# Recognition of a Bifidobacterium MerR regulator by a minibinder

The target was a MerR-family DNA-binding transcriptional regulator from Bifidobacterium.

Target sequence: MSTQKWHSIGEASLYCGLPESTLRYYEDVGIIEPIARDPQSGHRAYSDADLQSLLIISCLSATGMSLAKMKEYMANRERGKAGASTEIELLQDQKRLLEEEQRFLQAREEYVALKINYWQAVSAGDDAEASRIGSLAEEKVKRLSHWHDSPAPETKPTTKHDISTT

Starting binder sequence: MFEEYKKIEREADKELNKIYKEKGVTEEEMLEYMRQFVFLFQKGAKIFRKADARGEASEELLEDIRKSYQEFFEELKAQ

A model of the two together, with the target as the first chain:
């Protein structure tokens, strides 16, 4: 064991923001290299390099990256130029997934905003505006219900939106 | 207060693993629950670290963190 500063699993957990059982699991499945053991206690002893690796894993996990992709990323991390194209592809794939999640989140936020406006119109006694907004909200429901099927539903060319009549 | 806080974390961690076994979750389900728990775990750790650095960590603060974990576990068990 080198004379470098060593950290307990509890300290590593606090540093990287991952539960201790998660740290053990990541070691068990091979995302990180086996952690050194203190020869006197037998406890895991994390180096500064181990902490940096765990920080990277914590960030990748926060993006929603799958276990298999995180493992591949970490396996190539030290290859420099030789591993760069693989790392770029893994991150581009994750970026594309995050962009899809962002579009879905935005669609859900737009629906909530319409429902707020609907109830504001109801509160003001503006029945025509409430009916108009209600029709717009129904189109958003259809889009959200079929999010994984296809692009957004076609916009209907209507001049009047009355929930009771349309 | 650090040791008391770590006890709360370890108890929550143990409870989550017990839930995995009791529900018979798949690996995919376990990873999803683990991701959800990590979010809450990081929030609790941040709250504790800030309070502890200021000398303001208290048993009331620790109990609030413990309750947030318990609420998560009750919701998880109901799924």
């Amino acid at each position: 064991m080198s004379t470098q500063k060593w950290h307990s699993i509890g300290e590593a957990s606090l540093y990287c923001g991952l539960p201790e059982s998660t740290l053990r699991y990541y070691e068990d499945v091979g995302i990180i290299e086996p952690i050194a053991r203190d020869p006197q206690s037998g406890h895991r002893a994390y180096s500064d390099a181990d902490l940096q690796s765990l920080l990277i894993i914590s960030c990748l996990s926060a993006t929603g990256m799958s276990l298999a992709k995180m493992k591949e990323y970490m396996a190539n991390r030290e290859r420099g130029k030789a591993g760069a194209s693989t790392e770029i592809e893994l991150l581009q794939d994750q970026k594309r997934l995050l962009e899809e999640e962002q579009r879905f989140l935005q669609a859900r936020e737009e629906y909530v905003a319409l429902k707020i406006n609907y109830w504001q119109a109801v509160s003001a006694g503006d029945d025509a505006e409430a009916s108009r907004i209600g029709s717009l909200a129904e189109e958003k429901v259809k889009r959200l219900s079929h999010w994984h099927d296809s692009p957004a539903p076609e916009t209907k060319p209507t001049t009047k939106h009355d929930i009771s009549t349309t | 207060m650090f040791e008391e806080y770590k006890k709360i974390e370890r108890e929550a961690d143990k409870e989550l693993n017990k839930i995995y076994k009791e529900k018979g979750v798949t690996e995919e389900e376990m990873l999803e629950y683990m991701r959800q728990f990590v979010f809450l775990f990081q929030k609790g750790a941040k709250i504790f670290r800030k309070a502890d650095a200021r000398g303001e960590a208290s048993e009331e603060l620790l109990e609030d963190i413990r309750k947030s974990y318990q609420e998560f576990f009750e919701e998880l068990k109901a799924q």

Every structure described here, and every gain, loss or lack of change in binding, was computed rather than measured.

## The binder helices at Pro19, Ser21 and Tyr25 of the target

The first variant changed binder Glu27 to Asp, Phe37 to Met and Gln42 to Glu. It scored far below the parent sequence, meaning the best design so far, here the starting binder. In the parent's second helix, Glu27 hydrogen-bonded to target Tyr25, Phe37 lay against target Pro19, and Gln42 hydrogen-bonded to target Ser58 and the backbone of target Gly17. The variant could not be placed reliably on the target. Aspartate has a shorter reach, methionine lacks a flat ring to set against proline, and glutamate cannot donate a hydrogen bond as an amide does. Any of these could have mattered.

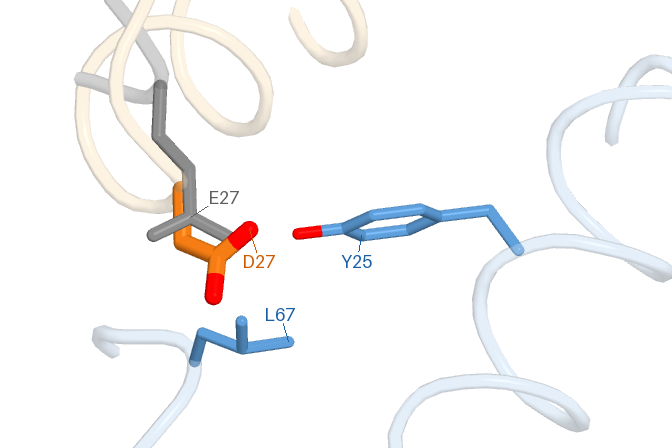
Binder Glu27 to Asp, laid onto the parent's pose near target Tyr25 and Leu67, with the old side chain gray, the new one orange and target residues blue. These views use one predicted model apiece and draw its polar contacts as dashes; a bond that most other predictions lack is treated as absent in the text.

Binder Lys6 to Asn, Asp13 to Glu, Leu31 to Phe and Met34 to Leu were combined next, and predicted binding was much weaker. In the first helix, Lys6 had contacted target Gly10 and formed a salt bridge with target Glu20, while Asp13 hydrogen-bonded to the side chain and backbone of target Ser21. Leu31 and Met34 had both packed against target Tyr25, also reaching target Leu67 and Thr22, respectively. No dependable binding mode emerged, so the lost charge could not be separated from the changes in length and shape.

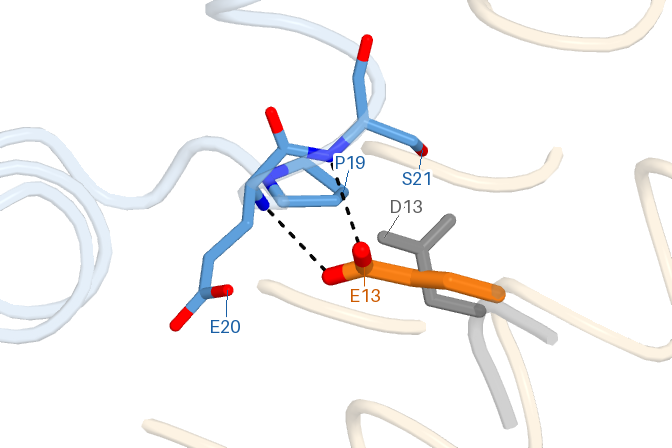
Binder Asp13 to Glu beside target Pro19, Glu20 and Ser21.

On its own, binder Asp13 to Tyr scored far below the parent sequence. The hydrogen bonds and close fit at target Ser21 gave way to an uncertain placement of the whole binder. A small carboxylate is well suited to accepting hydrogen bonds from a serine hydroxyl and nearby backbone NH groups, and a bulky, neutral phenol probably could not reproduce that arrangement.

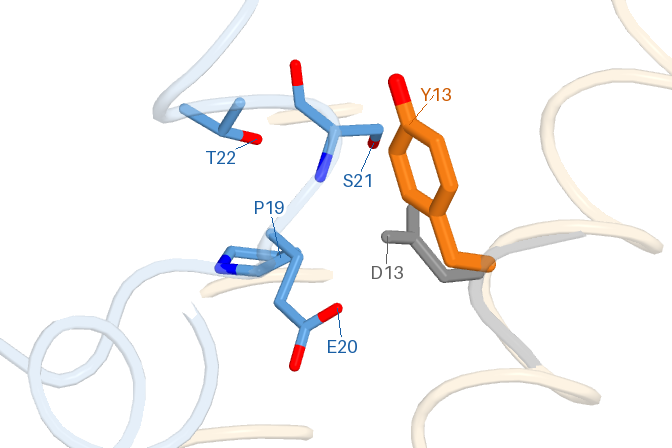
Binder Asp13 to Tyr, superimposed on the parent's pose, with target Pro19, Glu20, Ser21 and Thr22.

With binder Arg10 to Lys, Met30 to Asn, Leu31 to Arg and Phe37 to Leu, predicted binding was far weaker. Arg10 had made a salt bridge with target Glu20, Met30 and Leu31 had covered target Tyr25, and Phe37 had met target Pro19. The variant had no well-defined pose. Lysine preserved the charge, but asparagine and arginine put polar groups where nonpolar side chains had lain against an aromatic ring, one plausible cost among several.

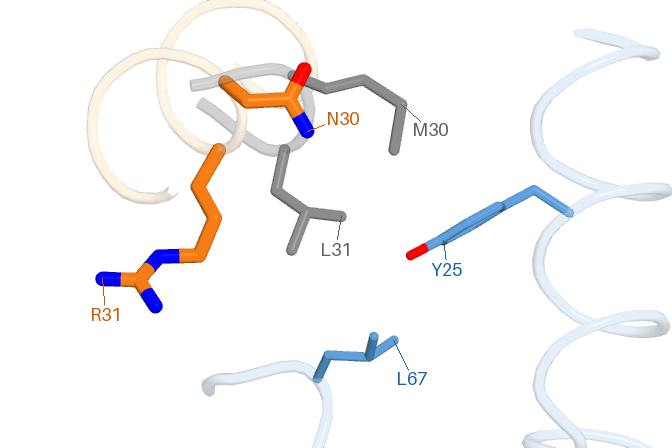
Binder Leu31 to Arg and Met30 to Asn, overlaid on the parent's pose near target Tyr25 and Leu67.

## Target Ser21 and the face of the second binder helix

Binder Asn17 to Gln scored above the parent sequence. Asparagine had hydrogen-bonded to target Ser21; glutamine kept that bond and also packed against the serine. Its extra methylene group apparently let the same amide chemistry fit more snugly. This variant became the parent sequence.

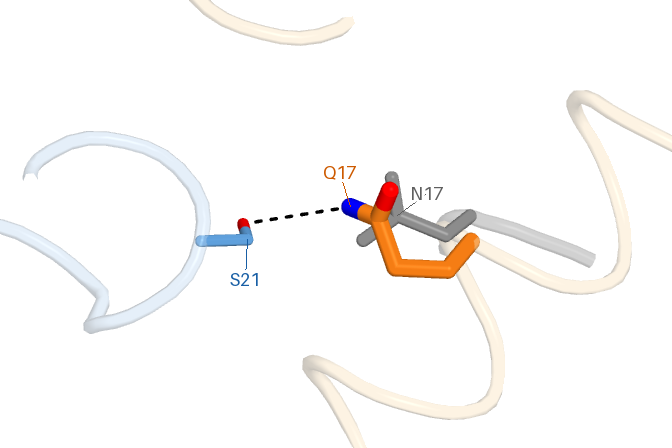
Binder Asn17 to Gln next to target Ser21.

Predicted binding was much weaker for binder Asp13 to Asn, Leu31 to Tyr and Phe41 to Thr together. In the current parent, Asp13 bonded to the backbone of target Glu20 as well as to Ser21. Leu31 met target Tyr25 and Leu67, and Phe41 spanned the target loop of Gly17, Leu18 and Pro19. The variant's position on the target was unresolved. Removing the aspartate's charge or replacing the broad phenyl ring with a small polar group could each have been costly, though neither was tested alone.

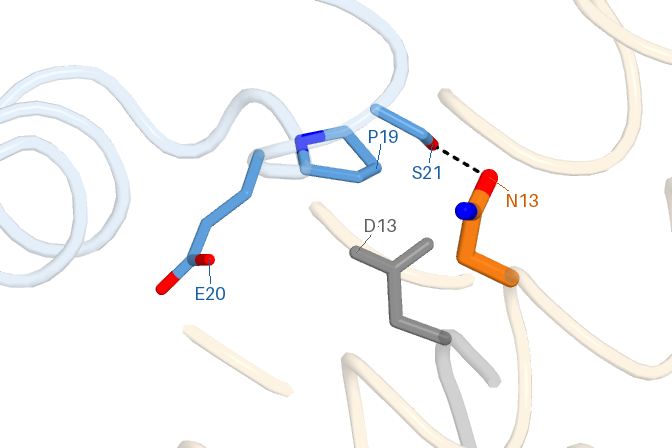
Binder Asp13 to Asn with target Pro19, Glu20 and Ser21.

A variant carrying binder Met30 to Leu, Leu31 to Tyr and Arg35 to Tyr scored about level with the parent sequence, and the binder settled in a shifted position. Leu30 lost the methionine's contact with target Tyr25. Tyr31 gave up target Leu67 but packed against target Ser21, Thr22 and Tyr25, and hydrogen-bonded to Ser21. Whereas Arg35 had only grazed target Ser61, Tyr35 rested on target Ala62 and Gly64.

Elsewhere, binder Phe2 gained contact with target Gly10 and Glu11, and binder Tyr5 with target Leu14, while Asp13 lost its backbone hydrogen bonds and its packing against Ser21. Gains and losses seemed to cancel, and the parent was retained. Tyrosine at binder position 31 was thus tolerable in at least one setting.

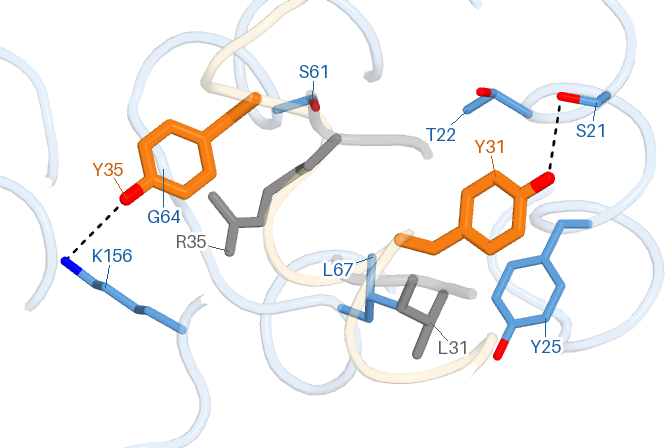
Binder Leu31 to Tyr and Arg35 to Tyr among target Ser21, Thr22, Tyr25, Ser61, Gly64, Leu67 and Lys156.

The combination of binder Phe2 to Met, Met34 to Leu, Gln42 to Met and Arg49 to Lys scored well below the parent sequence, by a large margin. Phe2 had packed against target Leu14, which Arg49 only brushed, and Met34 had lain on target Thr22 and Tyr25. Gln42 had hydrogen-bonded to target Ser58 and the Gly17 backbone, a role that methionine is poorly equipped to fill. No reliable complex was predicted, and the individual contributions remained unknown.

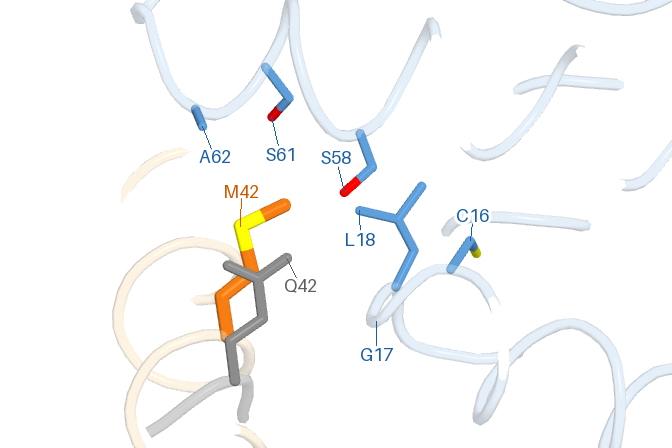
Binder Gln42 to Met with target Cys16, Gly17, Leu18, Ser58, Ser61 and Ala62.

## The periphery, the Tyr25 hydroxyl and the Leu14 patch

Binder Lys23 to Leu, Glu29 to Gln, Asp52 to Glu and Ser68 to Ala together gave stronger predicted binding. None of the original residues had touched the target consistently, and among their replacements only Ala68, in the third helix, came into marginal contact, with target Ile163. The contacts therefore did not explain the gain. Glutamate and alanine favor helices more than aspartate and serine do, so a steadier binder fold was one possibility. All four mutations were carried forward.

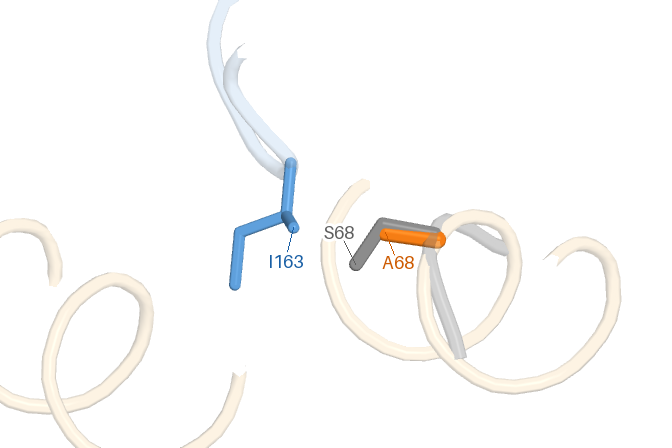
Binder Ser68 to Ala near target Ile163, with the old binder laid onto the new pose.

After binder Asp64 to Glu, predicted binding was essentially unchanged. The pose shifted, but neither side chain at this third-helix position made a lasting contact with the target. A change that preserved charge outside the interface presumably had little to act on, and Asp64 stayed.

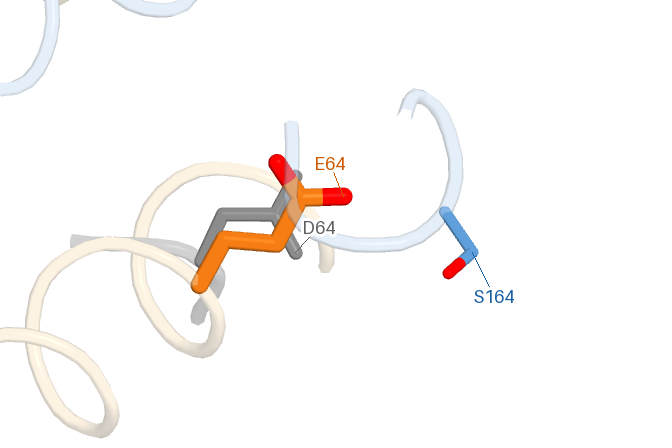
Binder Asp64 to Glu, shown with target Ser164.

The single mutation of binder Glu27 to Arg scored far below the parent sequence. The hydrogen bond to target Tyr25 disappeared, and arginine made only glancing contact with target Leu67. In the other helix, binder Asp13 lost its bond to the backbone of target Glu20. The tyrosine hydroxyl appeared to need an acceptor at the right distance, which a long, positively charged donor could not supply.

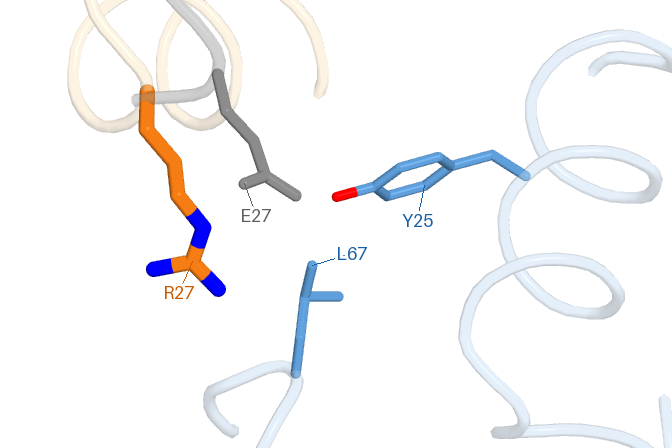
Binder Glu27 to Arg beside target Tyr25 and Leu67.

Changing binder Lys6 to Glu, Lys14 to Arg and Ala45 to Leu made predicted binding stronger. By this stage Lys6 no longer had its salt bridge and only skimmed target Gly10 and Leu14. In a shifted pose, Glu6 packed against target Leu14, as did Leu45, where alanine had made no regular contact. Binder Arg49 also hydrogen-bonded to the backbone of that leucine, while binder position 14 remained out of contact. Fuller enclosure of the target's hydrophobic side chain was a likely reason for the gain, although no single mutation could be credited. All three entered the parent sequence.

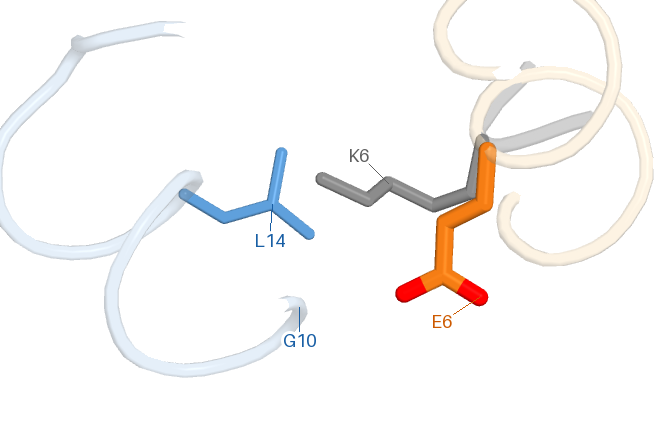
Binder Lys6 to Glu near target Gly10 and Leu14.

## Packing at target Tyr25, Leu14 and the Gly17 loop

The variant with binder Leu31 to Met, Glu32 to Val, Met34 to Phe and Glu71 to Asn scored far below the parent sequence. Met31 still met target Tyr25 and Leu67, Phe34 still met target Thr22 and Tyr25, and binder positions 32 and 71 stayed clear of the target. With the same partners throughout, the contacts left the loss unexplained. A poorer fit of the rigid ring was possible, as was the lower helix propensity of valine and asparagine.

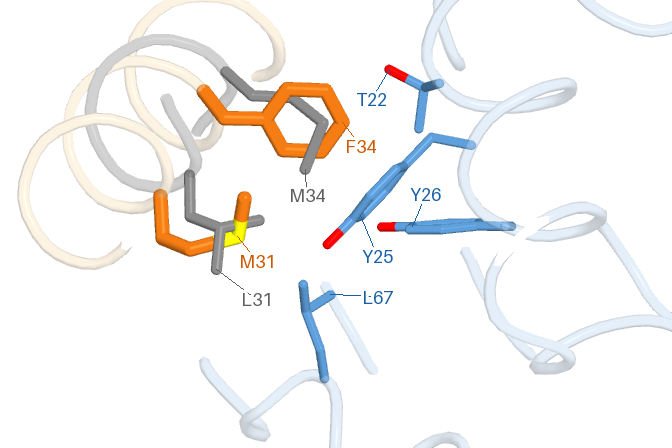
Binder Met34 to Phe and Leu31 to Met with target Thr22, Tyr25, Tyr26 and Leu67.

Predicted binding became much weaker with binder Glu6 to Lys, Asp64 to Ala, Ala68 to Ser and Glu71 to Lys. The pose moved, Lys6 lost the glutamate's contact with target Leu14, and the unchanged binder Leu45 came away from it too. The three mutated third-helix positions made no persistent contact before or after. The result fitted a role for enclosing Leu14, but the mutations also made the binder considerably more positive, so Lys6 could not be singled out.

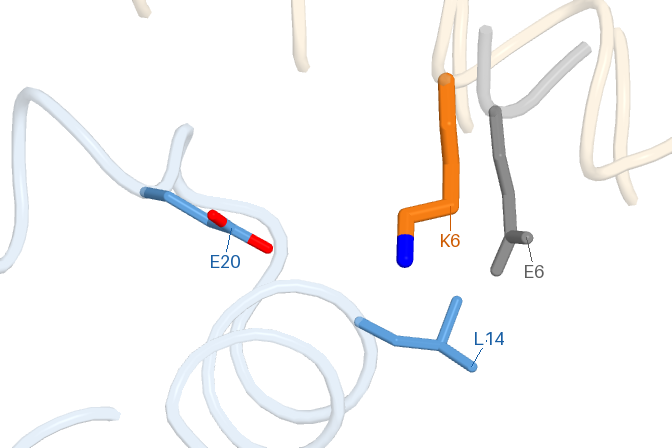
Binder Glu6 to Lys with target Leu14 and Glu20.

Binder Glu32 to Lys, Phe41 to Lys and Gln42 to Asp, made together, scored far below the parent sequence. Phe41 had covered target Gly17, Leu18 and Pro19, Gln42 had hydrogen-bonded to the Gly17 backbone, and Glu32 had lain outside the interface. No trustworthy pose was found. A charged lysine probably suited the largely nonpolar loop poorly, and aspartate had neither the reach nor the donor group of glutamine.

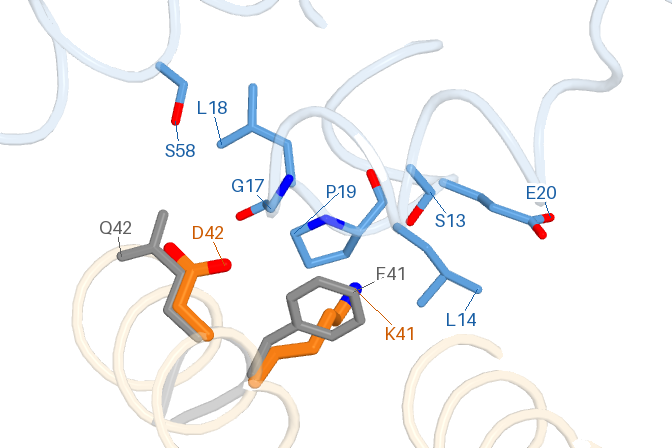
Binder Phe41 to Lys and Gln42 to Asp, placed on the parent's pose with target Ser13, Leu14, Gly17, Leu18, Pro19, Glu20 and Ser58.

## The complete interface

The best design was the variant that introduced Glu6, Arg14 and Leu45, having inherited Gln17, Leu23, Gln29, Glu52 and Ala68. It scored far above the starting binder, and its interface was predicted with confidence.

Final binder sequence: MFEEYEKIEREADRELQKIYKELGVTEEQMLEYMRQFVFLFQKGLKIFRKAEARGEASEELLEDIRKAYQEFFEELKAQ

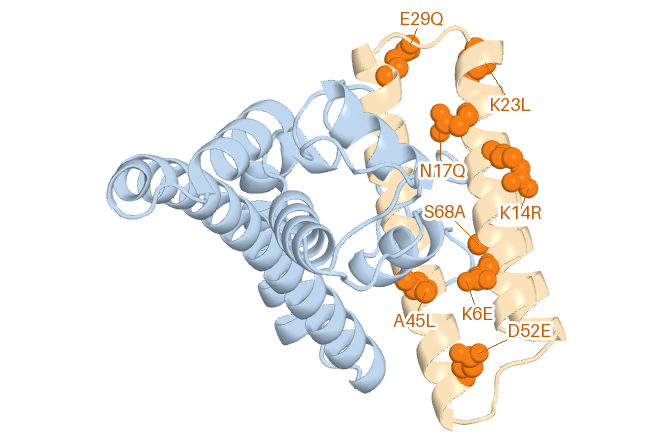
The final complex, with the target pale blue, the binder pale orange and side chains that differ from the start as orange spheres.

The predictions favored precise polar partners for the target helix running from Glu20 to Tyr25. Single mutations gave the clearest support: a small carboxylate at binder position 13 and glutamine at 17 for target Ser21, and glutamate at 27 for target Tyr25. Binder Arg10 added a salt bridge to target Glu20.

Around these, the models favored nonpolar cover, though the evidence came from combined mutations and the poses themselves. Binder Met30, Leu31 and Met34 shielded target Tyr25. Binder Phe37, Val38 and Phe41 gathered on target Pro19, with the amide of Gln42 bonding to the adjacent Gly17 backbone and Phe39 reaching target His161. Binder Phe2, Glu6 and Leu45 surrounded target Leu14, whose backbone was held by Arg49.

The predictions argued most directly against a bulky ring at binder position 13 and arginine at 27. More tentatively, they disfavored polar or charged replacements for Met30, Leu31 and Phe41 that sacrificed nonpolar packing, loss of the Gln42 amide, and exchanging Met34 for leucine or phenylalanine.